# Fitting a nanobody to a HicB family antitoxin

A surface that mixes aromatic rings with acidic side chains makes competing demands on a binder. The rings offer non-polar area to cover, but a carboxylate buried alongside them gives up its water and needs a polar partner in return. The site considered here, on a type II toxin-antitoxin system HicB family antitoxin from Ignavibacteriota, poses this problem across strands, loops and a helical patch. All structures and outcomes below are computational predictions, and none has been measured.

Target sequence: MEAHLEIRIPVVVFKDEDDDIWYAYSPVLEITGYGENEDEAKASFEIVLQETIEYMVTHDTLEAELRRLGWKKAKGRQTPPAMETLLKKDEGLRRMMATQHSLSYRPVPVIQ

Starting nanobody (VHH): EVQLVESGGGLVQAGGSLRLSCVASGIEDLSFFAAWYRQPPGNERDWVATIFGETTKYADSVKGRFTVSRDNAKNTLYLQMNSLEPEDTATYYCWDKARKIWGQGTLVTVSS

In silico complex, binder last:
């Protein structure tokens, strides 16, 4: 782990008014966690993220899945799509971001 | 404009299977923040399943019998319902959670 570059992904955390459940979602990976509170949703997200990345690495599907999700590879480095780019194309994402939410960026150490 | 149209409902005997479809129009290649709900005759609408990116969540009453999935190329959400029981009789609705748009519903009747 010591030699690879850190890649950060956006994570949007919000409470859905309709089902009263907290969600933690990364649009660049289409990964979602959920729980009865913010901390549970974040913990759920971390588990799903780790399992998803591990699966794609061990089954050698990482590059194909990232390309499908709009990531670009240059000089051996993967770069996620910018949130601004996703927001321009996705009305549903824009509406979700218009509700009360928090946005943070978190590292994904196995993606370069 | 986003429109949701459900199909695939009908009459089926207990133990049978149905696959419901929900077609979303007016959406480019976007992530869905979506759910299935159902309204049994004379009752309130109940949550059935949610899909966020690659993550799915199910109500306890349908877990193991129902599977939600998405075909992004067709902008279509599916609900595969197996081992149907008379208690699954309801009008099933597709819900776009980000845009807060309901479909018109499709009736499922499970006979004993």
């Amino acid at each position: 782990m010591e030699a690879h570059l850190e890649i950060r992904i956006p994570v949007v955390v919000f409470k859905d008014e309709d089902d009263d459940i907290w969600y933690a979602y990364s649009p660049v990976l289409e990964i979602t966690g959920y729980g009865e509170n913010e901390d549970e949703a974040k913990a759920s997200f971390e588990i799903v993220l780790q399992e998803t990345i591990e699966y794609m690495v061990t089954h050698d599907t990482l590059e194909a899945e990232l390309r499908r999700l709009g990531w670009k590879k240059a000089k051996g480095r993967q770069t996620p799509p910018a949130m601004e780019t996703l927001l321009k194309k996705d009305e549903g994402l824009r509406r979700m971001m218009a509700t009360q939410h928090s946005l943070s960026y978190r590292p994904v150490p196995v993606i370069q | 404009e986003v429109q949701l149209v459900e199909s695939g409902g009908g009459l089926v005997q207990a133990g049978g299977s149905l696959r419901l479809s929900c077609v979303a129009s007016g959406i480019e290649d976007l992530s869905f923040f979506a759910a299935w709900y159902r309204q049994p005759p004379g009752n309130e609408r109940d949550w059935v399943a949610t899909i966020f990116g690659e993550t799915t969540k199910y109500a306890d009453s349908v877990k193991g019998r129902f599977t939600v999935s998405r075909d992004n190329a067709k902008n279509t959400l599916y609900l595969q319902m197996n081992s149907l029981e008379p208690e699954d009789t309801a009008t099933y609705y597709c819900w776009d959670k980000a845009r807060k748009i309901w479909g018109q519903g499709t009736l499922v009747t499970v006979s004993s």

Residues are numbered sequentially along each chain, without an antibody numbering scheme. Each candidate makes one replacement in the incumbent, the best design so far, and is compared with it. The starting nanobody has no reliable predicted position on the target.

## The helical patch and the adjoining strands

The first candidate, A98L in CDR3, scores above the starting design and becomes the incumbent. The complex now has a defined pose, with the leucine resting on target G92 and M96. Glycine leaves room at the helix surface and methionine offers a non-polar neighbour, so leucine plausibly fills a space that alanine cannot.

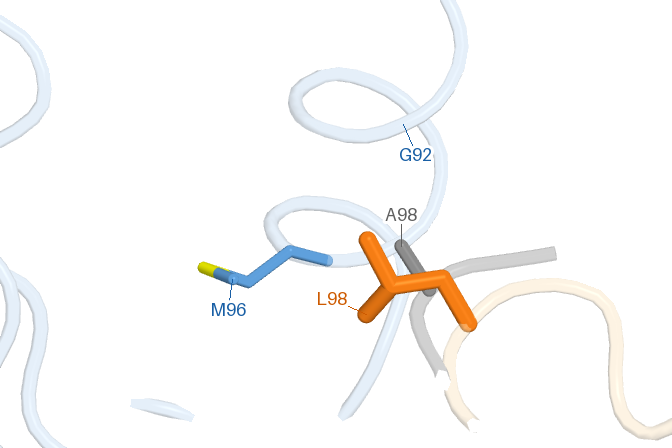
A98L beside target G92 and M96, with the old side chain in gray, the new one in orange and target residues in blue. Throughout, dashed lines are the polar contacts of just the one model drawn; a bond that most other predictions lack is treated as absent in the text.

With G53R in CDR2, the modelled interaction gets stronger, and the replacement is kept. Glycine has no consistent contact, whereas arginine lies against target Y25, hydrogen-bonds to it and forms salt bridges with target E30 and D90. A long chain with a positive tip suits a ring flanked by acids. Elsewhere, binder T50, K57 and K97 gain contacts with target D19, I21 and D16 respectively, while binder F32 leaves target Y25.

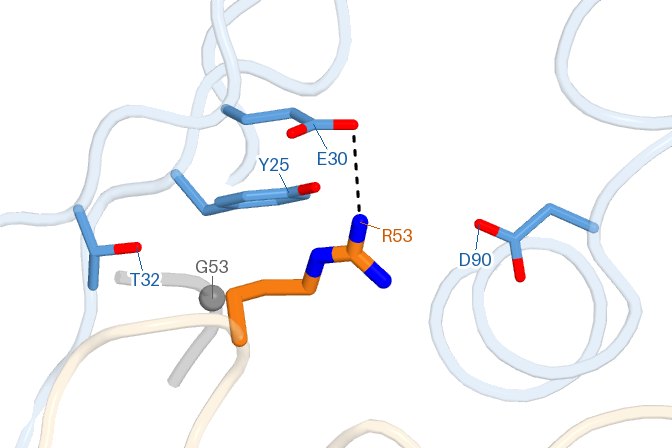
G53R with target Y25, E30, T32 and D90.

## The aromatic face of the strands

Next door, F52W scores below the incumbent. The phenylalanine sits among target F14, Y23, Y25, T32 and M96, and tryptophan keeps all of these while adding a hydrogen bond to T32. However, binder F32 loses target M96, and binder K97 loses a salt bridge to target D19. The larger ring may fit only by disturbing the rest of the interface.

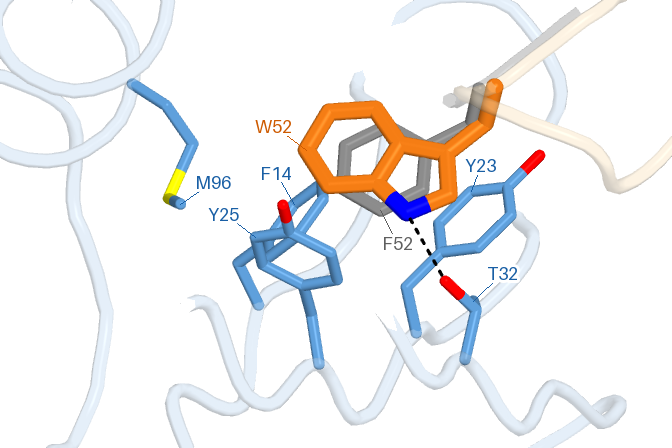
F52W among target F14, Y23, Y25, T32 and M96.

F52G makes the modelled interaction much weaker. No dependable pose remains, probably because removing the side chain leaves the target's aromatic cluster uncovered.

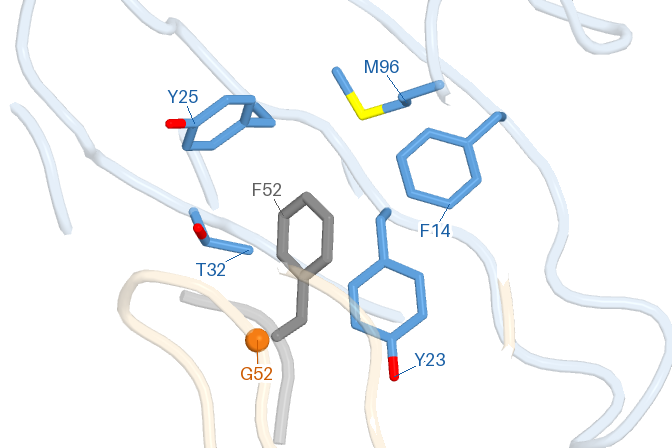
F52G overlaid on the incumbent's pose, with target F14, Y23, Y25, T32 and M96.

F52H also scores far below the incumbent, and its placement is likewise uncertain. Histidine retains a flat ring but is more polar, which suggests that the largely non-polar surroundings cannot repay the cost of stripping water from its nitrogens. F52 stays.

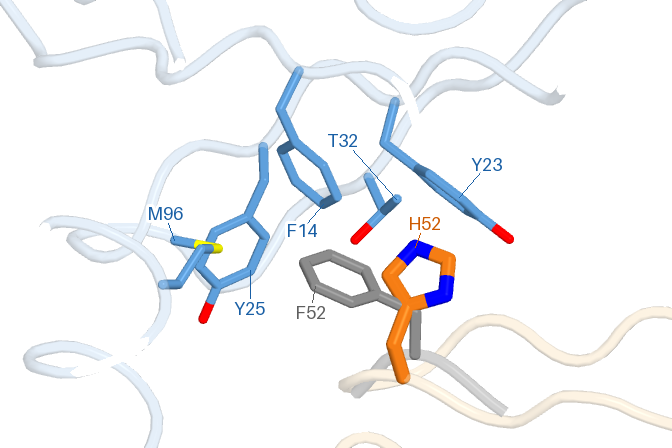
F52H superimposed on the incumbent's pose, near target F14, Y23, Y25, T32 and M96.

## The helix and the acidic loop

In CDR3, L98R greatly weakens the modelled interaction. The incumbent's leucine lies against target G92, R95 and M96, but with arginine the complex cannot be placed with confidence. A likely reason is that a positive charge now occupies a non-polar seat beside the target's own positive R95.

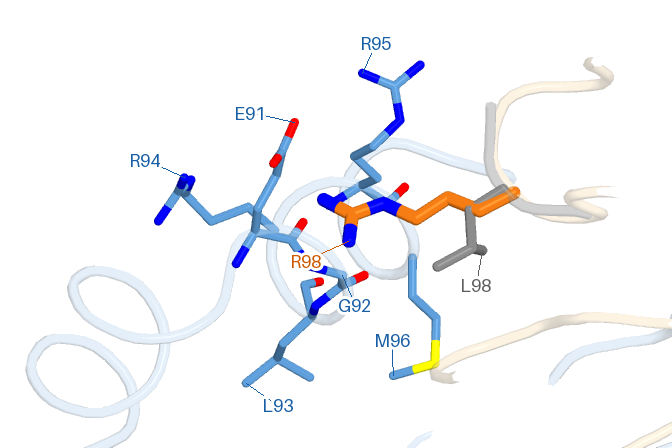
L98R laid onto the incumbent's pose, alongside target E91, G92, L93, R94, R95 and M96.

K57R, in CDR2, scores far above the incumbent and replaces it. Lysine packs against target I21 and Y34. Arginine preserves that packing and adds a salt bridge to target D19 and a hydrogen bond to target Y23, while binder T50 and K97 give up their bonds to D19. Since the charge is unchanged, the advantage probably comes from the longer reach and broad guanidinium group, which can engage both partners at once.

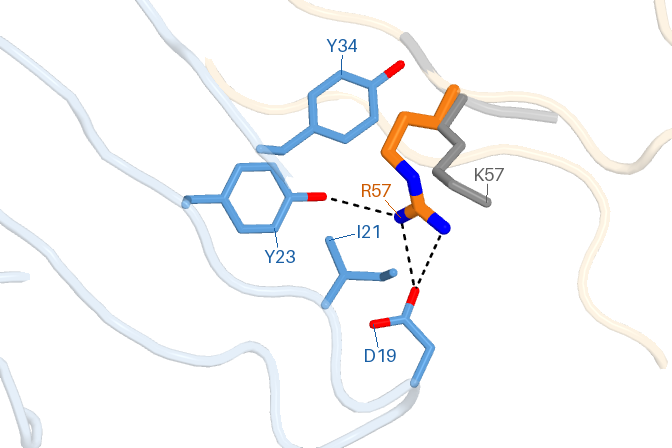
K57R with target D19, I21, Y23 and Y34.

The modelled interaction weakens with L98V. Of the leucine's partners, valine retains only target R95, losing G92 and M96. Together with the alanine and arginine results, this suggests that the position needs length as well as non-polar character.

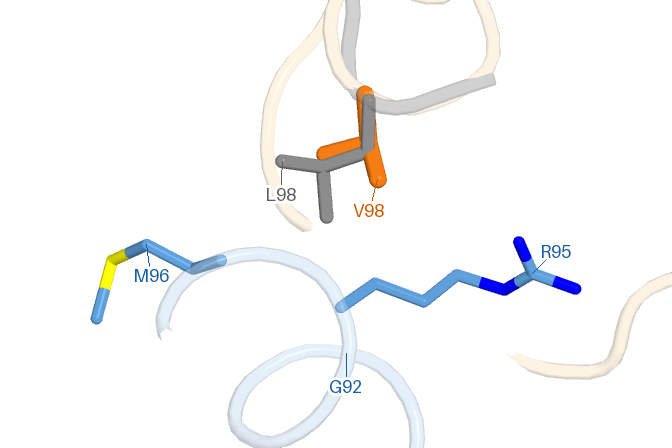
L98V facing target G92, R95 and M96.

R57W falls far below the incumbent. Tryptophan packs against target Y23 and Y34, but the salt bridge to D19, the hydrogen bond to Y23 and the contact with I21 all disappear, and binder T55 leaves target T32. Binder K97 regains target D19 and binder W95 packs against target D18, without making up the difference. Ring contact appears to be a poor substitute for arginine's polar bonds, and R57 is retained.

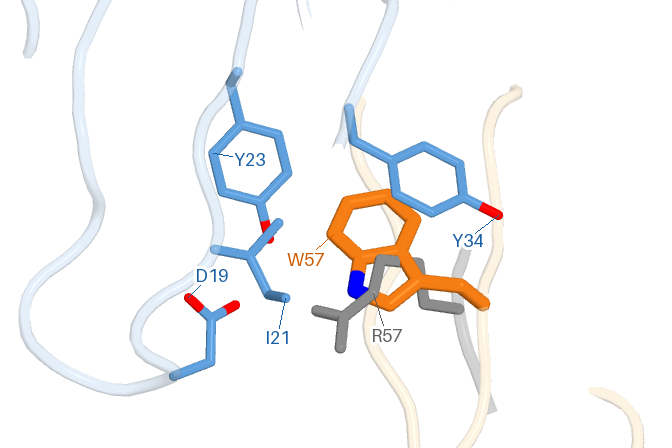
R57W near target D19, I21, Y23 and Y34.

## CDR1 and the margins of the site

I27T, in CDR1, scores level with the incumbent and is not adopted. Neither side chain touches the target consistently. Binder R53 loses its salt bridge to target E30 and binder K97 its packing on target D16, but a like-charge approach between binder D29 and target D90 also goes. These shifts may offset one another or simply matter little.

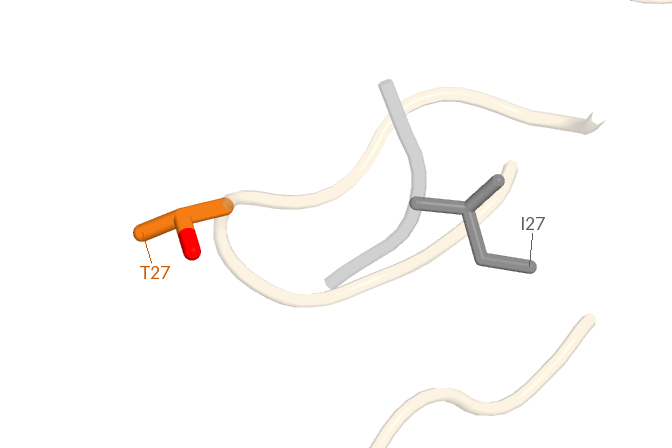
I27T with the old binder laid onto the new pose and no target residue near enough to draw.

Further along CDR1, F33W gives a weaker modelled interaction. Phenylalanine touches target F14, D16 and Y23, while tryptophan keeps F14 and D16 but loses Y23. Binder K100 also loses its salt bridge to target D18. The bulkier ring probably sits less well against the strands, so F33 remains.

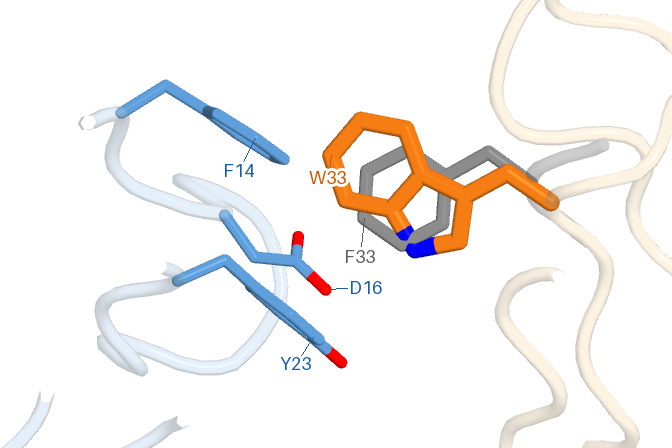
F33W against target F14, D16 and Y23.

T55D, in CDR2, scores below the incumbent too. Threonine rests on target T32 and Y34, and aspartate reaches only T32. Exchanging a methyl-bearing side chain for a carboxylate plausibly costs packing and brings negative charge to an already acidic surface.

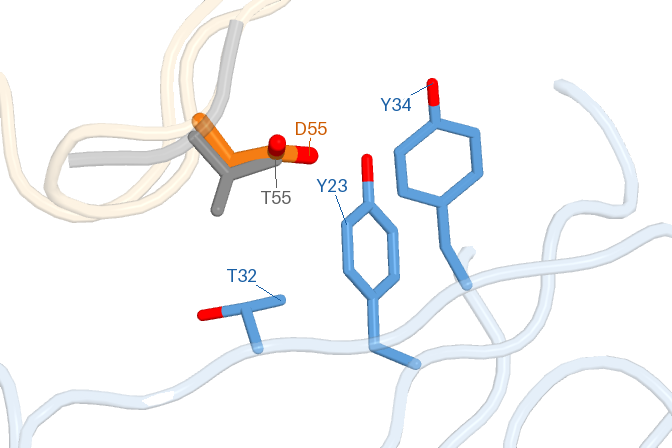
T55D beside target Y23, T32 and Y34.

With K100Y in CDR3, the modelled interaction gets weaker. The lysine's salt bridge to target D18 gives way to a glancing contact with target T99. Binder Y37, W47 and T50 all gain contacts with target D19, but these apparently do not compensate for removing a positive charge near the acidic loop.

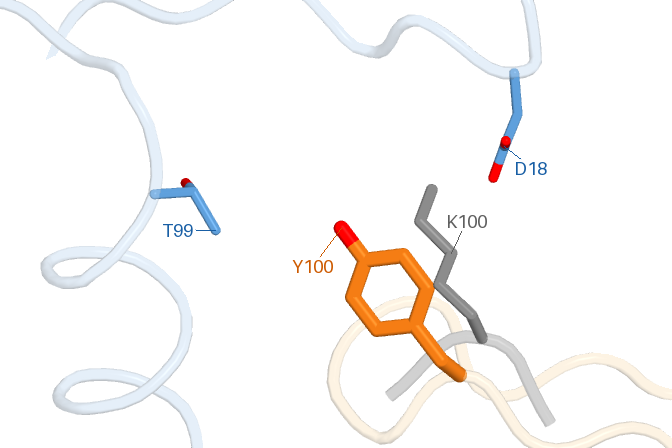
K100Y with target D18 and T99.

## CDR2 on the strands and CDR3 by the loop

F52L scores above the incumbent and is carried forward. Leucine keeps target Y23 and Y25 while giving up F14, T32 and M96. Around it, binder F32 returns to target Y25, binder R53 packs on target E30 and binder R57 on target Y23. Binder F33 and K97 stop packing on target D16, and the approach of binder D29 to target D90 is lost, although that also happens in several lower-scoring candidates. A compact non-polar side chain may let its neighbours settle closer. This reading also fits the earlier results, obtained before K57R, in which tryptophan seems too large, glycine too small and histidine too polar.

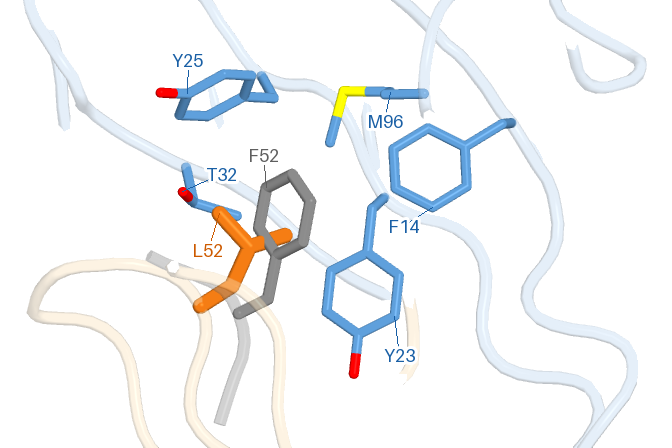
F52L among target F14, Y23, Y25, T32 and M96.

T56K leaves the modelled interaction essentially unchanged, and the incumbent stands. Both threonine and lysine only graze target Y34, so the added charge has no evident partner.

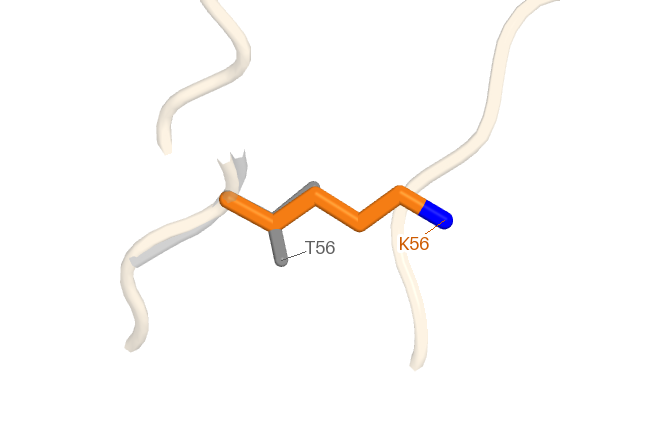
T56K, with no target residue close enough to be shown.

K100W scores below the incumbent. The lysine by now only brushes target D18, and tryptophan makes no lasting contact, while binder F33 gains target D16 and binder L52 gains target T32. Direct contacts do not explain the decline. A longer-range attraction between lysine and the acidic loop could account for both aromatic results at this position.

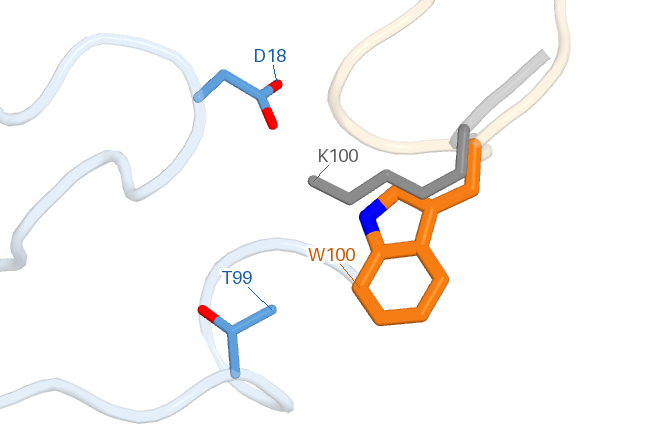
K100W with target D18 and T99.

## The assembled interface

The best design overall combines A98L, G53R, K57R and F52L. It scores far above the start and has a confidently predicted interface.

Final sequence: EVQLVESGGGLVQAGGSLRLSCVASGIEDLSFFAAWYRQPPGNERDWVATILRETTRYADSVKGRFTVSRDNAKNTLYLQMNSLEPEDTATYYCWDKLRKIWGQGTLVTVSS

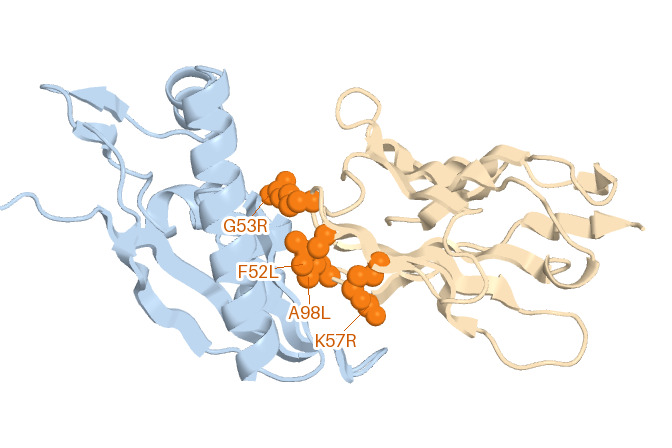
The final complex, with the target in pale blue, the binder in pale orange and side chains that differ from the start as orange spheres.

## What the target asks of a binder

The predictions favor non-polar side chains of moderate size at the centre of the site. Binder L52 covers target Y23 and Y25, binder F33 covers target F14 and Y23, and binder L98 reaches across target G92, R95 and M96. Binder F32, which is never varied, links target Y25 to the helix, while binder T55 rests on target T32 and Y34.

Around this centre, they favor arginines that meet a tyrosine and an acid together: binder R53 with target Y25, E30 and D90, and binder R57 with target Y23 and D19. Binder W95 and K97 add polar bonds to the region of target D16 and D18, and binder R99 pairs with target E91, though none of these is tested by replacement.

The predictions disfavor tryptophan at binder positions 33, 52 and 57, glycine or histidine at 52, a short or positively charged side chain at 98, aspartate at 55, and an aromatic residue in place of K100. Above all, they favor matching each side chain's size and charge to its immediate neighbours, since added bulk or an extra contact does not by itself strengthen the modelled interaction.